# Antibody side chains at the surface of ZapA

The target is the bacterial cell division protein ZapA.

Target sequence: MAEETQVVKVSIFGSEYPIRAGLSDEDYIREVAAFVDARMHEIQGAMKPSSTLKVAILAALNIADELLSTQVDRERLLSSHHEKITSLSDRLDDLLSQS

Starting antibody Fv, numbered sequentially along each chain: VH: DVQLQESGPSLVKPSQTLSLTCSVTGDSVSYGRWSWIRKFPGNRLEYMGYVQLLDIKFYNPSLKSRISITRDTSKNQYYLDLNSVTTEDTATYYCANGYRGYWGQGTLVTVSA VL: DIVLTQSPATLSVTPGNSVSLSCRASQSVILFLHWYQQKSHESPRLLIKYASTRASGIPSRFRGRGRGTRFRLSINSVETEDFGMYFCQQDLYAPYTFGGGTKLEIK

The two are predicted to dock like this:
């Protein structure tokens, strides 16, 4: 049978948006909308941008920075392992050259 | 490895400005969320505010007229200024990166005549 | 402001036993609830992020669960190094807030 859908109405920064989603997706859609709404209100309270478009752009930058900072942390973890391996190799080379 | 270290005075007189520096190594203060948090006597924690990408800033409304958070990307440092302190501002002050859970060791600041 | 209410305020346990700590939010924070441990004279240490994800290097005896307004931190087979303060923290709605803490102490 085809998957059933519904329209989920969410409020983001004072505007309502109808979103068509599967029946099991309603809670997820509402949570995503609530998160975006919270970040837009945070920007409005902090900076008071002159337009809703500017609020939305700043909120998007805020959210993207949160996401990309997680990826930078992963790259640092991988780099730290590489540096440890290299350090051990260098110490072995030093020991061998002293003999 | 990311390390954060607070520095500044441990004693400040009432009505003065409390100024602290957070020095960061192993990460850039140009991006990410760089926060100040304080712990009062009695184990109560208060989130003071942050600076983020493009100087997006947030200050706790309880501190809004007194607090300033700034950064210097060339030194890889960010700063707390808290104006007009009273004895109720006595606390341990932490700098922190909230996205990654890294905190400095904390610095106790006492406000006393 | 979102109030995080932690219970109990103090929890006494014999090492080897298991405990569960509660954090209740005054309104939904979805999954934006984190757990910190703070031992005497140390800075807070992130244990659990986003309700249930252990931070790097955190032993598997620490487990978080919950969503919305009710959250729990479980510690299976408490070790002597686990005694100290535990705080929940939310970062969905500014200003971000902390719970009042639960002191885990030896029985």
């Amino acid at each position: 049978m085809a998957e059933e859908t519904q329209v989920v109405k969410v409020s983001i920064f004072g505007s309502e948006y109808p979103i068509r989603a599967g029946l099991s997706d309603e809670d997820y859609i509402r949570e995503v909308a609530a998160f975006v709404d919270a970040r837009m209100h945070e920007i409005q309270g902090a900076m008071k941008p002159s337009s809703t478009l500017k609020v939305a752009i700043l909120a998007a930058l805020n959210i993207a920075d949160e996401l990309l900072s997680t990826q930078v942390d992963r790259e640092r973890l991988l780099s730290s392992h590489h540096e440890k391996i290299t350090s051990l190799s260098d110490r072995l080379d030093d020991l061998l050259s002293q003999s | 490895d990311v390390q954060l270290q607070e520095s500044g005075p441990s004693l400040v007189k009432p009505s003065q400005t409390l100024s602290l520096t957070c020095s960061v190594t192993g990460d850039s203060v140009s991006y990410g969320r760089w926060s100040w948090i304080r712990k009062f006597p009695g184990n109560r924690l208060e989130y003071m505010g942050y600076v983020q990408l493009l100087d997006i800033k947030f200050y706790n409304p309880s501190l809004k007229s007194r607090i300033s958070i700034t950064r210097d990307t060339s030194k890889n440092q960010y700063y707390l200024d808290l104006n007009s302190v009273t004895t109720e501002d006595t606390a341990t002050y932490y700098c922190a990166n909230g996205y990654r859970g890294y905190w400095g060791q904390g610095t106790l600041v006492t406000v006393s005549a | 402001d979102i109030v995080l209410t932690q219970s109990p305020a103090t929890l006494s346990v014999t090492p080897g036993n298991s405990v569960s700590l509660s954090c209740r939010a005054s309104q939904s924070v979805i999954l934006f609830l984190h757990w910190y441990q703070q031992k005497s004279h140390e800075s807070p240490r992130l244990l659990i992020k986003y309700a249930s994800t252990r931070a790097s290097g955190i032993p598997s005896r620490f487990r978080g669960r919950g969503r919305g307004t009710r959250f729990r931190l479980s510690i299976n087979s408490v070790e002597t190094e686990d005694f100290g303060m535990y705080f929940c923290q939310q970062d969905l709605y500014a200003p971000y807030t902390f719970g009042g803490g639960t002191k885990l102490e030896i029985k």

Nothing here is assayed; all structures and effects on binding are a model's predictions.

## The surroundings of ZapA E42, and CDR-H1

The first variant is VH R33E + VH Y50F + VL Y93E. VH R33 lies near the like charge of target R39, VH Y50 hydrogen-bonds to and rests against target E42, and VL Y93 touches target A38. With these swaps in place, the binder is predicted to fall far short of the starting design. No reliable pose emerges, so its contacts cannot be read. Adding acids and removing a hydroxyl near the acidic E42 may be responsible.

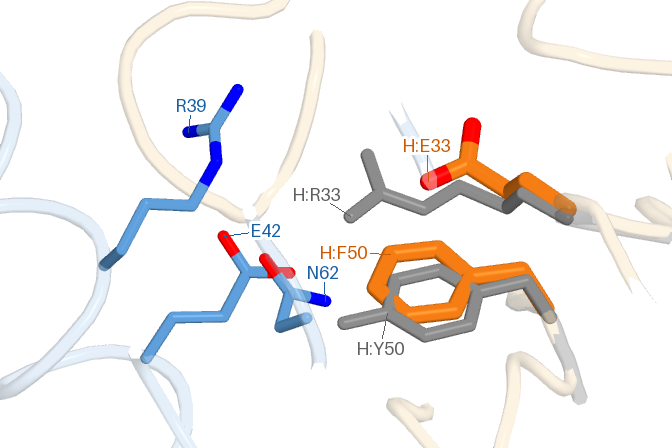
VH R33E and VH Y50F overlaid on the earlier pose near target R39, E42 and N62, with old side chains gray, new ones orange and target residues blue. The close-ups each come from a single predicted structure, whose polar contacts are dashed; a bond that most other predictions lack is treated as absent in the text.

VL A94K lengthens a small CDR-L3 residue that sits against target E42. From what the model says, the swap likely diminishes binding. The lysine hydrogen-bonds to the E42 backbone but forms no salt bridge, and VL Y96 stops packing against E42. A long side chain may crowd this spot.

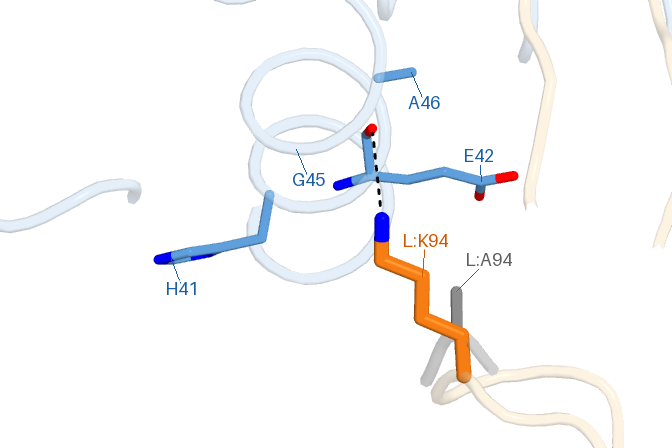
VL A94K beside target H41, E42, G45 and A46.

VH G32L adds a side chain to a CDR-H1 glycine whose backbone hydrogen-bonds to target D65. If it is introduced, binding is expected to stay about the same. The backbone bond survives and the leucine meets target S69, perhaps offsetting the packing lost by VH R100 and VL Y96.

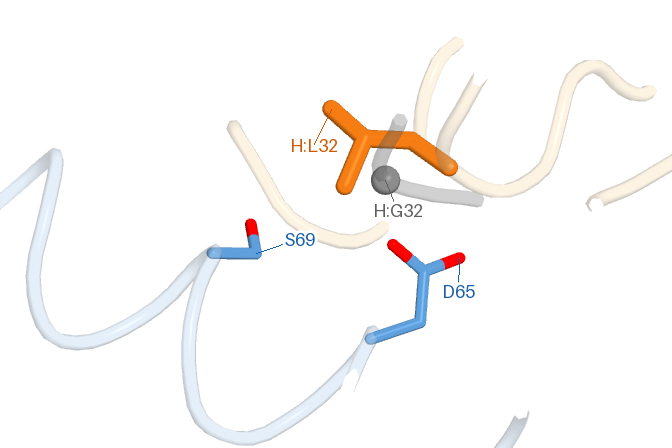
VH G32L with target D65 and S69.

In VH D27Y + VL Y50R + VL Y96F, the outgoing residues supply, respectively, a salt bridge to target R76, a hydrogen bond to target E66, and a hydrogen bond and packing with target E42. As for this variant, it ends up binding about as well as before in the model. VL R50 forms a salt bridge with E66, while VH Y27 only grazes target S69 and VL F96 has no stable contact. The new charge pair may compensate for the losses, or the lost contacts may matter little. The starting design remains the best design so far.

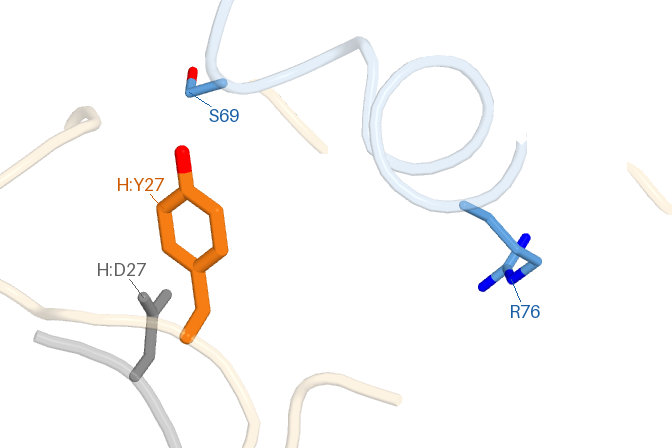
VH D27Y with target S69 and R76.

## CDR-H2 and the surface around ZapA L61 and M47

The next variant is VH L54Y + VH K57I + VL D91T. The VH residues merely brush target L61 and A46, respectively, and VL D91 hydrogen-bonds to target R39 through backbone. The predicted consequence is strengthened binding, making this the best design so far. VH Y54 now lies against L61, while VH I57 and VL T91 keep their predecessors' contacts. An aromatic ring covering a hydrophobic residue is a plausible source of the gain, although shedding an acid at VL 91 could also help.

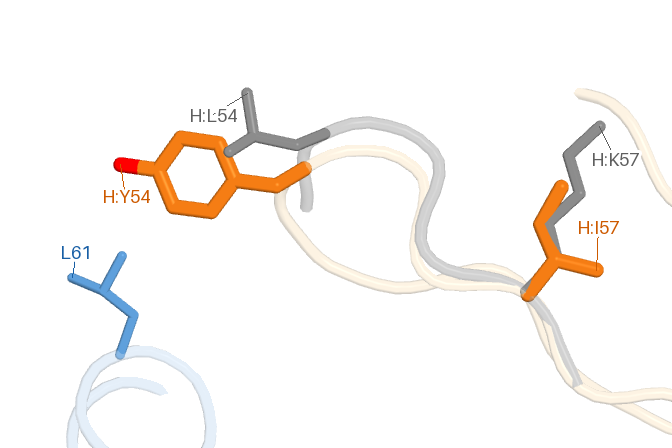
VH L54Y and VH K57I near target L61, with the old binder overlaid on the new pose.

VH L53F enlarges a leucine that rests on target D65. With it in place, the binder is predicted to match the best design so far. The ring lies on target L61 instead, and VH Q52 gains a hydrogen bond to D65. This looks like an even exchange, and the swap is not kept.

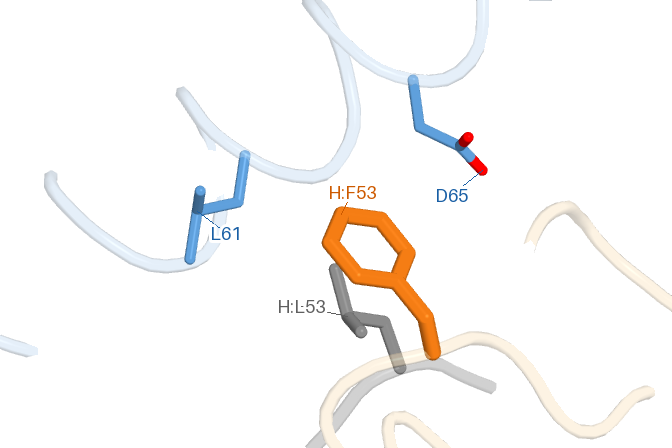
VH L53F with target L61 and D65.

VH G32N + VH Y54N + VL T91A alters the tyrosine on target L61 and the residues making backbone bonds to target D65 and R39. According to the model, the combination likely diminishes binding. Both backbone bonds persist and VH N32 adds a hydrogen bond to target S69, but VH N54 only skims M47, L58 and L61 on the target. VH Y99 also loses packing. New polar contacts apparently fail to replace the aromatic ones.

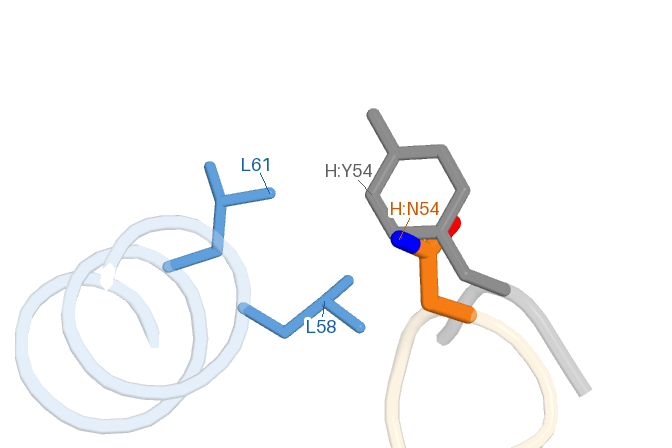
VH Y54N with target L58 and L61.

VH I56V + VH Y99V + VL Y96L shrinks residues that touch, in order, target I43 and M47; D65, E66 and S69; and E42. If these swaps are introduced, binding is expected to weaken. VH V56 keeps its partners, but VH V99 and VL L96 make no lasting contact. The missing tyrosines probably cost more than is recovered by new salt bridges from VH R33 and VH R100.

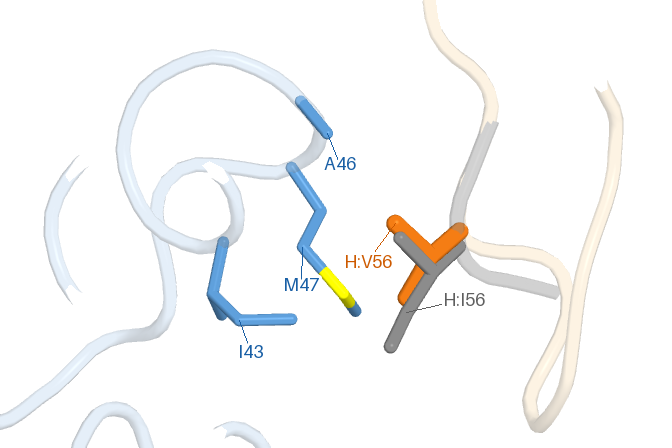
VH I56V with target I43, A46 and M47.

In VH G32R + VH L53F + VH D55G, the glycine and leucine both contact target D65, while the aspartate has no steady partner. As for this combination, the binder ends up binding better in the prediction and becomes the best design so far. VH R32 hydrogen-bonds to target S69, despite the nearby positive charge of target R74. VH F53 rests on D65, and VH G55 stays unengaged. Elsewhere, VH R33 pairs with target E42 and VH F58 meets target A46. Since VH L53F alone changes little, a more positive binder facing an acid-rich surface may explain the gain.

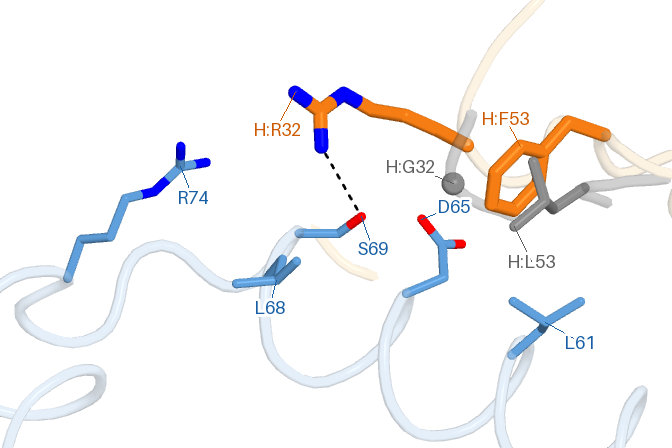
VH L53F and VH G32R with target L61, D65, L68, S69 and R74.

VH I56L moves the branch point of a side chain lying on target I43 and M47. Its computed consequence is strengthened binding, and it joins the best design so far. The leucine covers target A46 and M47, while VH R33 loses its salt bridge. With size and hydrophobicity unchanged, a better fit of shape is the likely explanation.

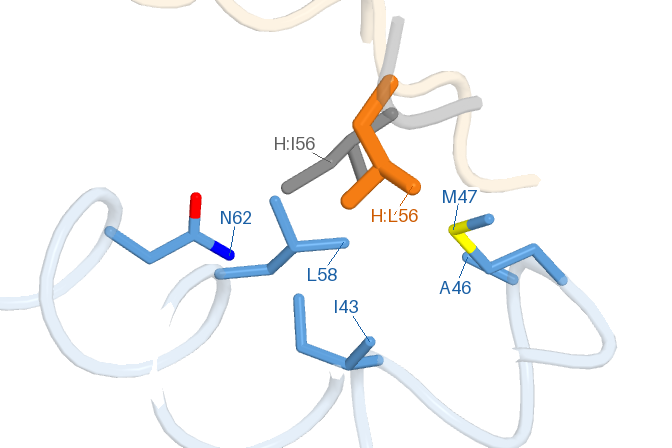
VH I56L with target I43, A46, M47, L58 and N62.

## The side chains facing ZapA E42 and E66

VH Y50N + VH L56E + VL S56P replaces the tyrosine bonded to target E42, the leucine on target A46 and M47, and a CDR-L2 serine with no regular contact. With these in place, the binder is predicted to underperform the best design so far. VH N50 loses E42, VH E56 retains only M47, and VL P56 grazes target L77. VH Q52 also gives up its hydrogen bonds to target N62 and D65. Asparagine is probably too short, and glutamate poorly suited to a nonpolar patch.

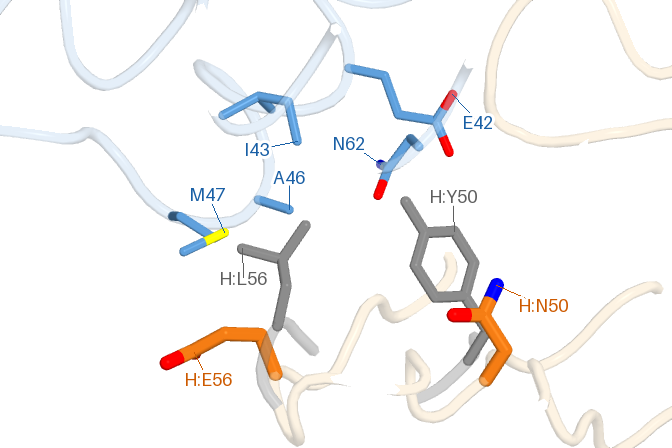
VH L56E and VH Y50N with target E42, I43, A46, M47 and N62.

VH Y50F + VH L56F + VL Y93R revisits those VH positions and changes the tyrosine against target A38. From what the model says, it likely diminishes binding. VH F50 still touches target E42 but cannot hydrogen-bond to it, and VL R93 trades A38 for a glancing contact with target D37. VH F56 spans target I43, A46 and M47, yet VH F53 and VH F58 lose packing. Either the missing hydroxyl, the added bulk or the lost A38 contact could be the cause.

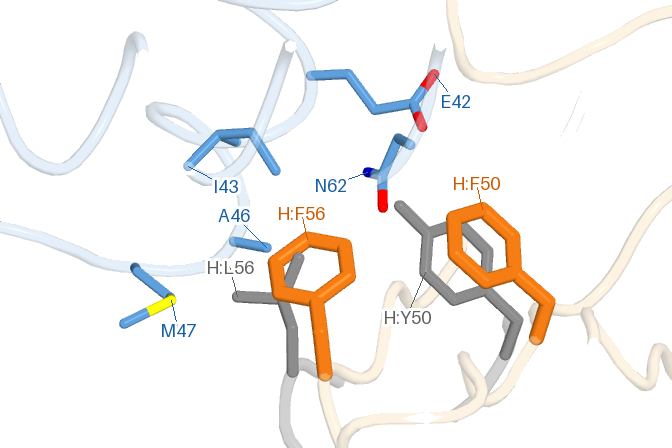
VH L56F and VH Y50F with target E42, I43, A46, M47 and N62.

The next variant is VH R32Y + VL I30T + VL Y50F. By now VH R32 only brushes target D65 and S69. VL I30 rests on target E31, and VL Y50 hydrogen-bonds to target E66 while lying against it and T70. If these swaps are introduced, binding is expected to weaken sharply. VH Y32 and VL T30 keep similar contacts, but VL F50 loses E66 and scarcely reaches T70. Given that arginine is tolerated at VL 50 in an earlier combination, E66 may need a hydrogen-bond donor, though the lost charge at VH 32 may also contribute.

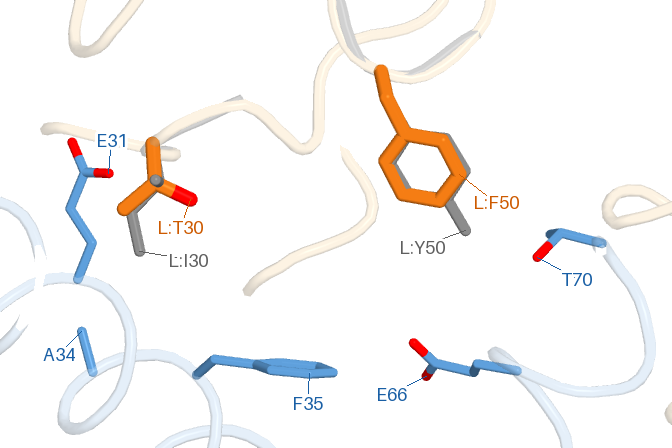
VL I30T and VL Y50F with target E31, A34, F35, E66 and T70.

## VH positions 32, 54 and 57

VH R32I changes only the arginine that skims target D65 and S69. As for this swap, the modelled binder ends up binding worse. Isoleucine touches the same residues just as lightly, so its own contacts do not explain the result. VH Y54 loses packing on target L58, and VH R100 on S69. The arginine may act through longer-range attraction or by helping to position the loops.

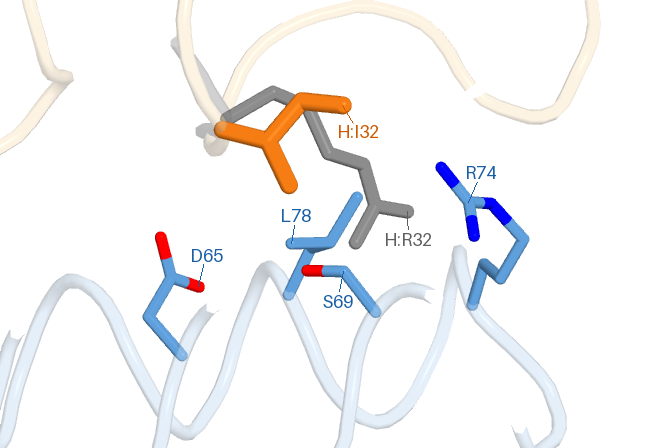
VH R32I with target D65, S69, R74 and L78, the old binder overlaid on the new pose.

VH Y54R + VL S56R + VL A94K introduces basic side chains. VH Y54 at this stage lies across target L58, L61 and N62, hydrogen-bonding to N62 and the L58 backbone. VL S56 is unengaged, and VL A94 touches target E42. The predicted consequence is greatly weakened binding. Neither arginine finds a stable partner, and although VL K94 forms a salt bridge with E42, VH Y50, L56 and F58 all lose packing. Positive charge seems no substitute for fit.

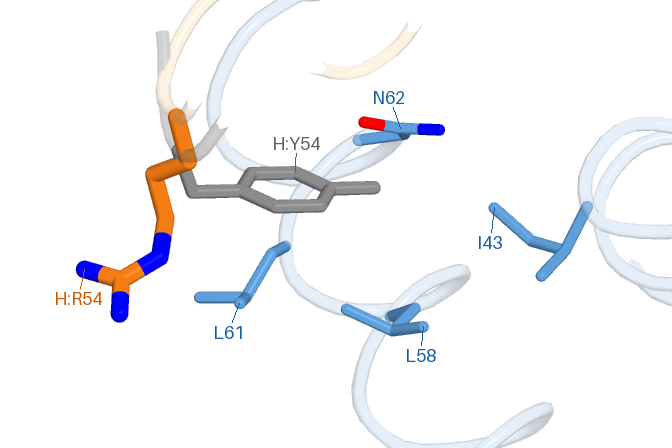
VH Y54R with target I43, L58, L61 and N62.

VH I57K restores the original lysine where isoleucine just grazes target A46. With it in place, the binder is predicted to match the best design so far, which keeps its isoleucine. Lysine makes the same faint contact, suggesting that the earlier gain from the variant containing VH K57I comes from its other swaps.

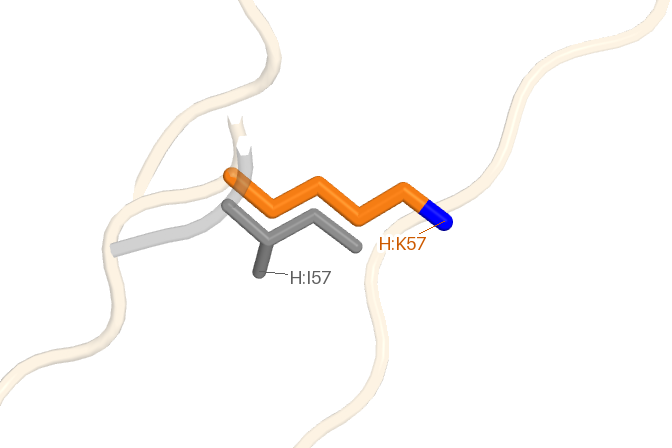
VH I57K, with no target residue close enough to be drawn.

VH Y54A + VH Y99I + VL Y96F removes the tyrosines on, respectively, target L58, L61 and N62; E66 and S69; and E42. The model indicates that this likely diminishes binding by a wide margin. VH A54 and VH I99 have no steady contacts, and VL F96 hardly meets E42. Because an earlier variant tolerates VL Y96F, the VH swaps are the stronger suspects.

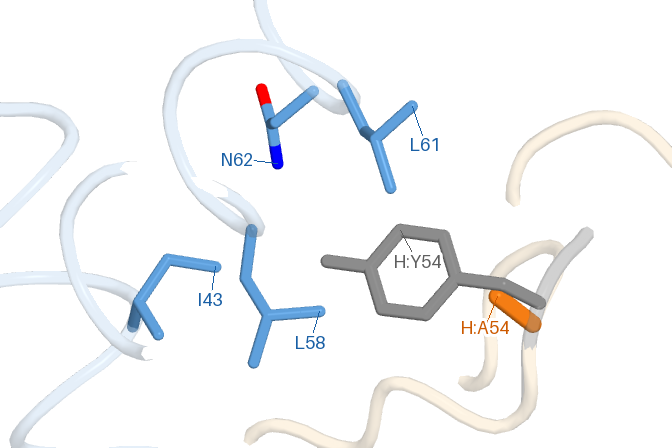
VH Y54A with target I43, L58, L61 and N62.

VH R32V + VH Y54N + VH I57K changes the tyrosine spanning target L58, L61 and N62, along with the light contacts to target D65, S69 and A46. If it is introduced, binding is expected to weaken. Those light contacts remain, but VH N54 only brushes L58 and N62. As VH I57K alone has little effect, the loss probably stems from the ring, the arginine or both.

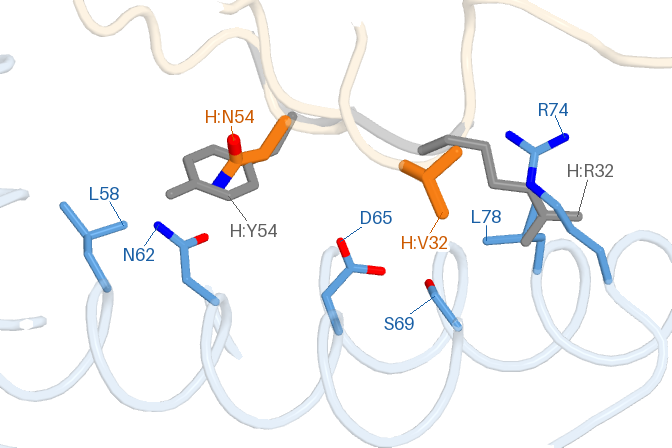
VH Y54N and VH R32V with target L58, N62, D65, S69, R74 and L78, the old binder overlaid on the new pose.

## The interface as a whole

The best design overall carries VH G32R + L53F + L54Y + D55G + I56L + K57I and VL D91T. It is predicted to bind far better than the start, with a confidently modelled interface.

Final design: VH: DVQLQESGPSLVKPSQTLSLTCSVTGDSVSYRRWSWIRKFPGNRLEYMGYVQFYGLIFYNPSLKSRISITRDTSKNQYYLDLNSVTTEDTATYYCANGYRGYWGQGTLVTVSA VL: DIVLTQSPATLSVTPGNSVSLSCRASQSVILFLHWYQQKSHESPRLLIKYASTRASGIPSRFRGRGRGTRFRLSINSVETEDFGMYFCQQTLYAPYTFGGGTKLEIK

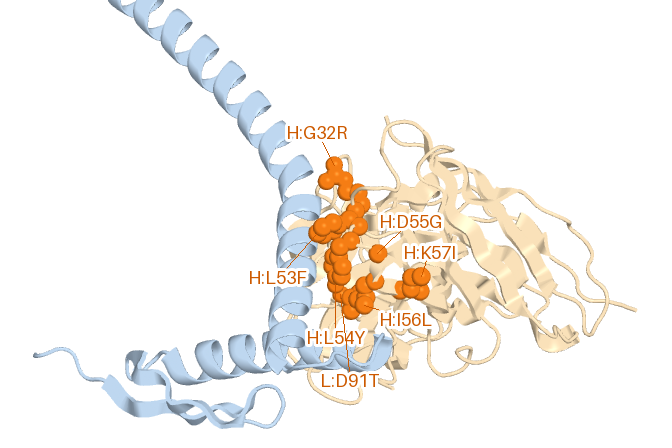
The final complex, with the target pale blue, the binder pale orange and side chains that differ from the start as orange spheres.

The predictions favor a hydrophobic CDR-H2, with tyrosine at VH 54 covering target L58, L61 and N62, and leucine at VH 56 fitted against target A46 and M47. They also favor arginine over isoleucine at VH 32, despite its sparse contacts. The preferences at VH 56 and 32 rest on single swaps, whereas that at VH 54 is inferred from combinations. VH 53 accepts leucine or phenylalanine, and VH 57 isoleucine or lysine.

The target's acids appear to suit side chains that both pack and donate hydrogen bonds: VH Y50 and, less critically, VL Y96 at E42, and VL Y50 at E66. VH Y99 adds a ring against target E66 and S69, and VH Q52 bonds to target N62 and D65. Untested by swaps, VL F32 and L92 cover target F35, while VL R67 and K49 pair with target E31 and D73.

The predictions argue against lysine in place of the small VL A94, and, from combined swaps, against charge at VH 54 or 56, small side chains at VH 54 or 99, and phenylalanine at position 50 of either chain. On this surface, they favor preserving close packing over gaining a salt bridge at its expense.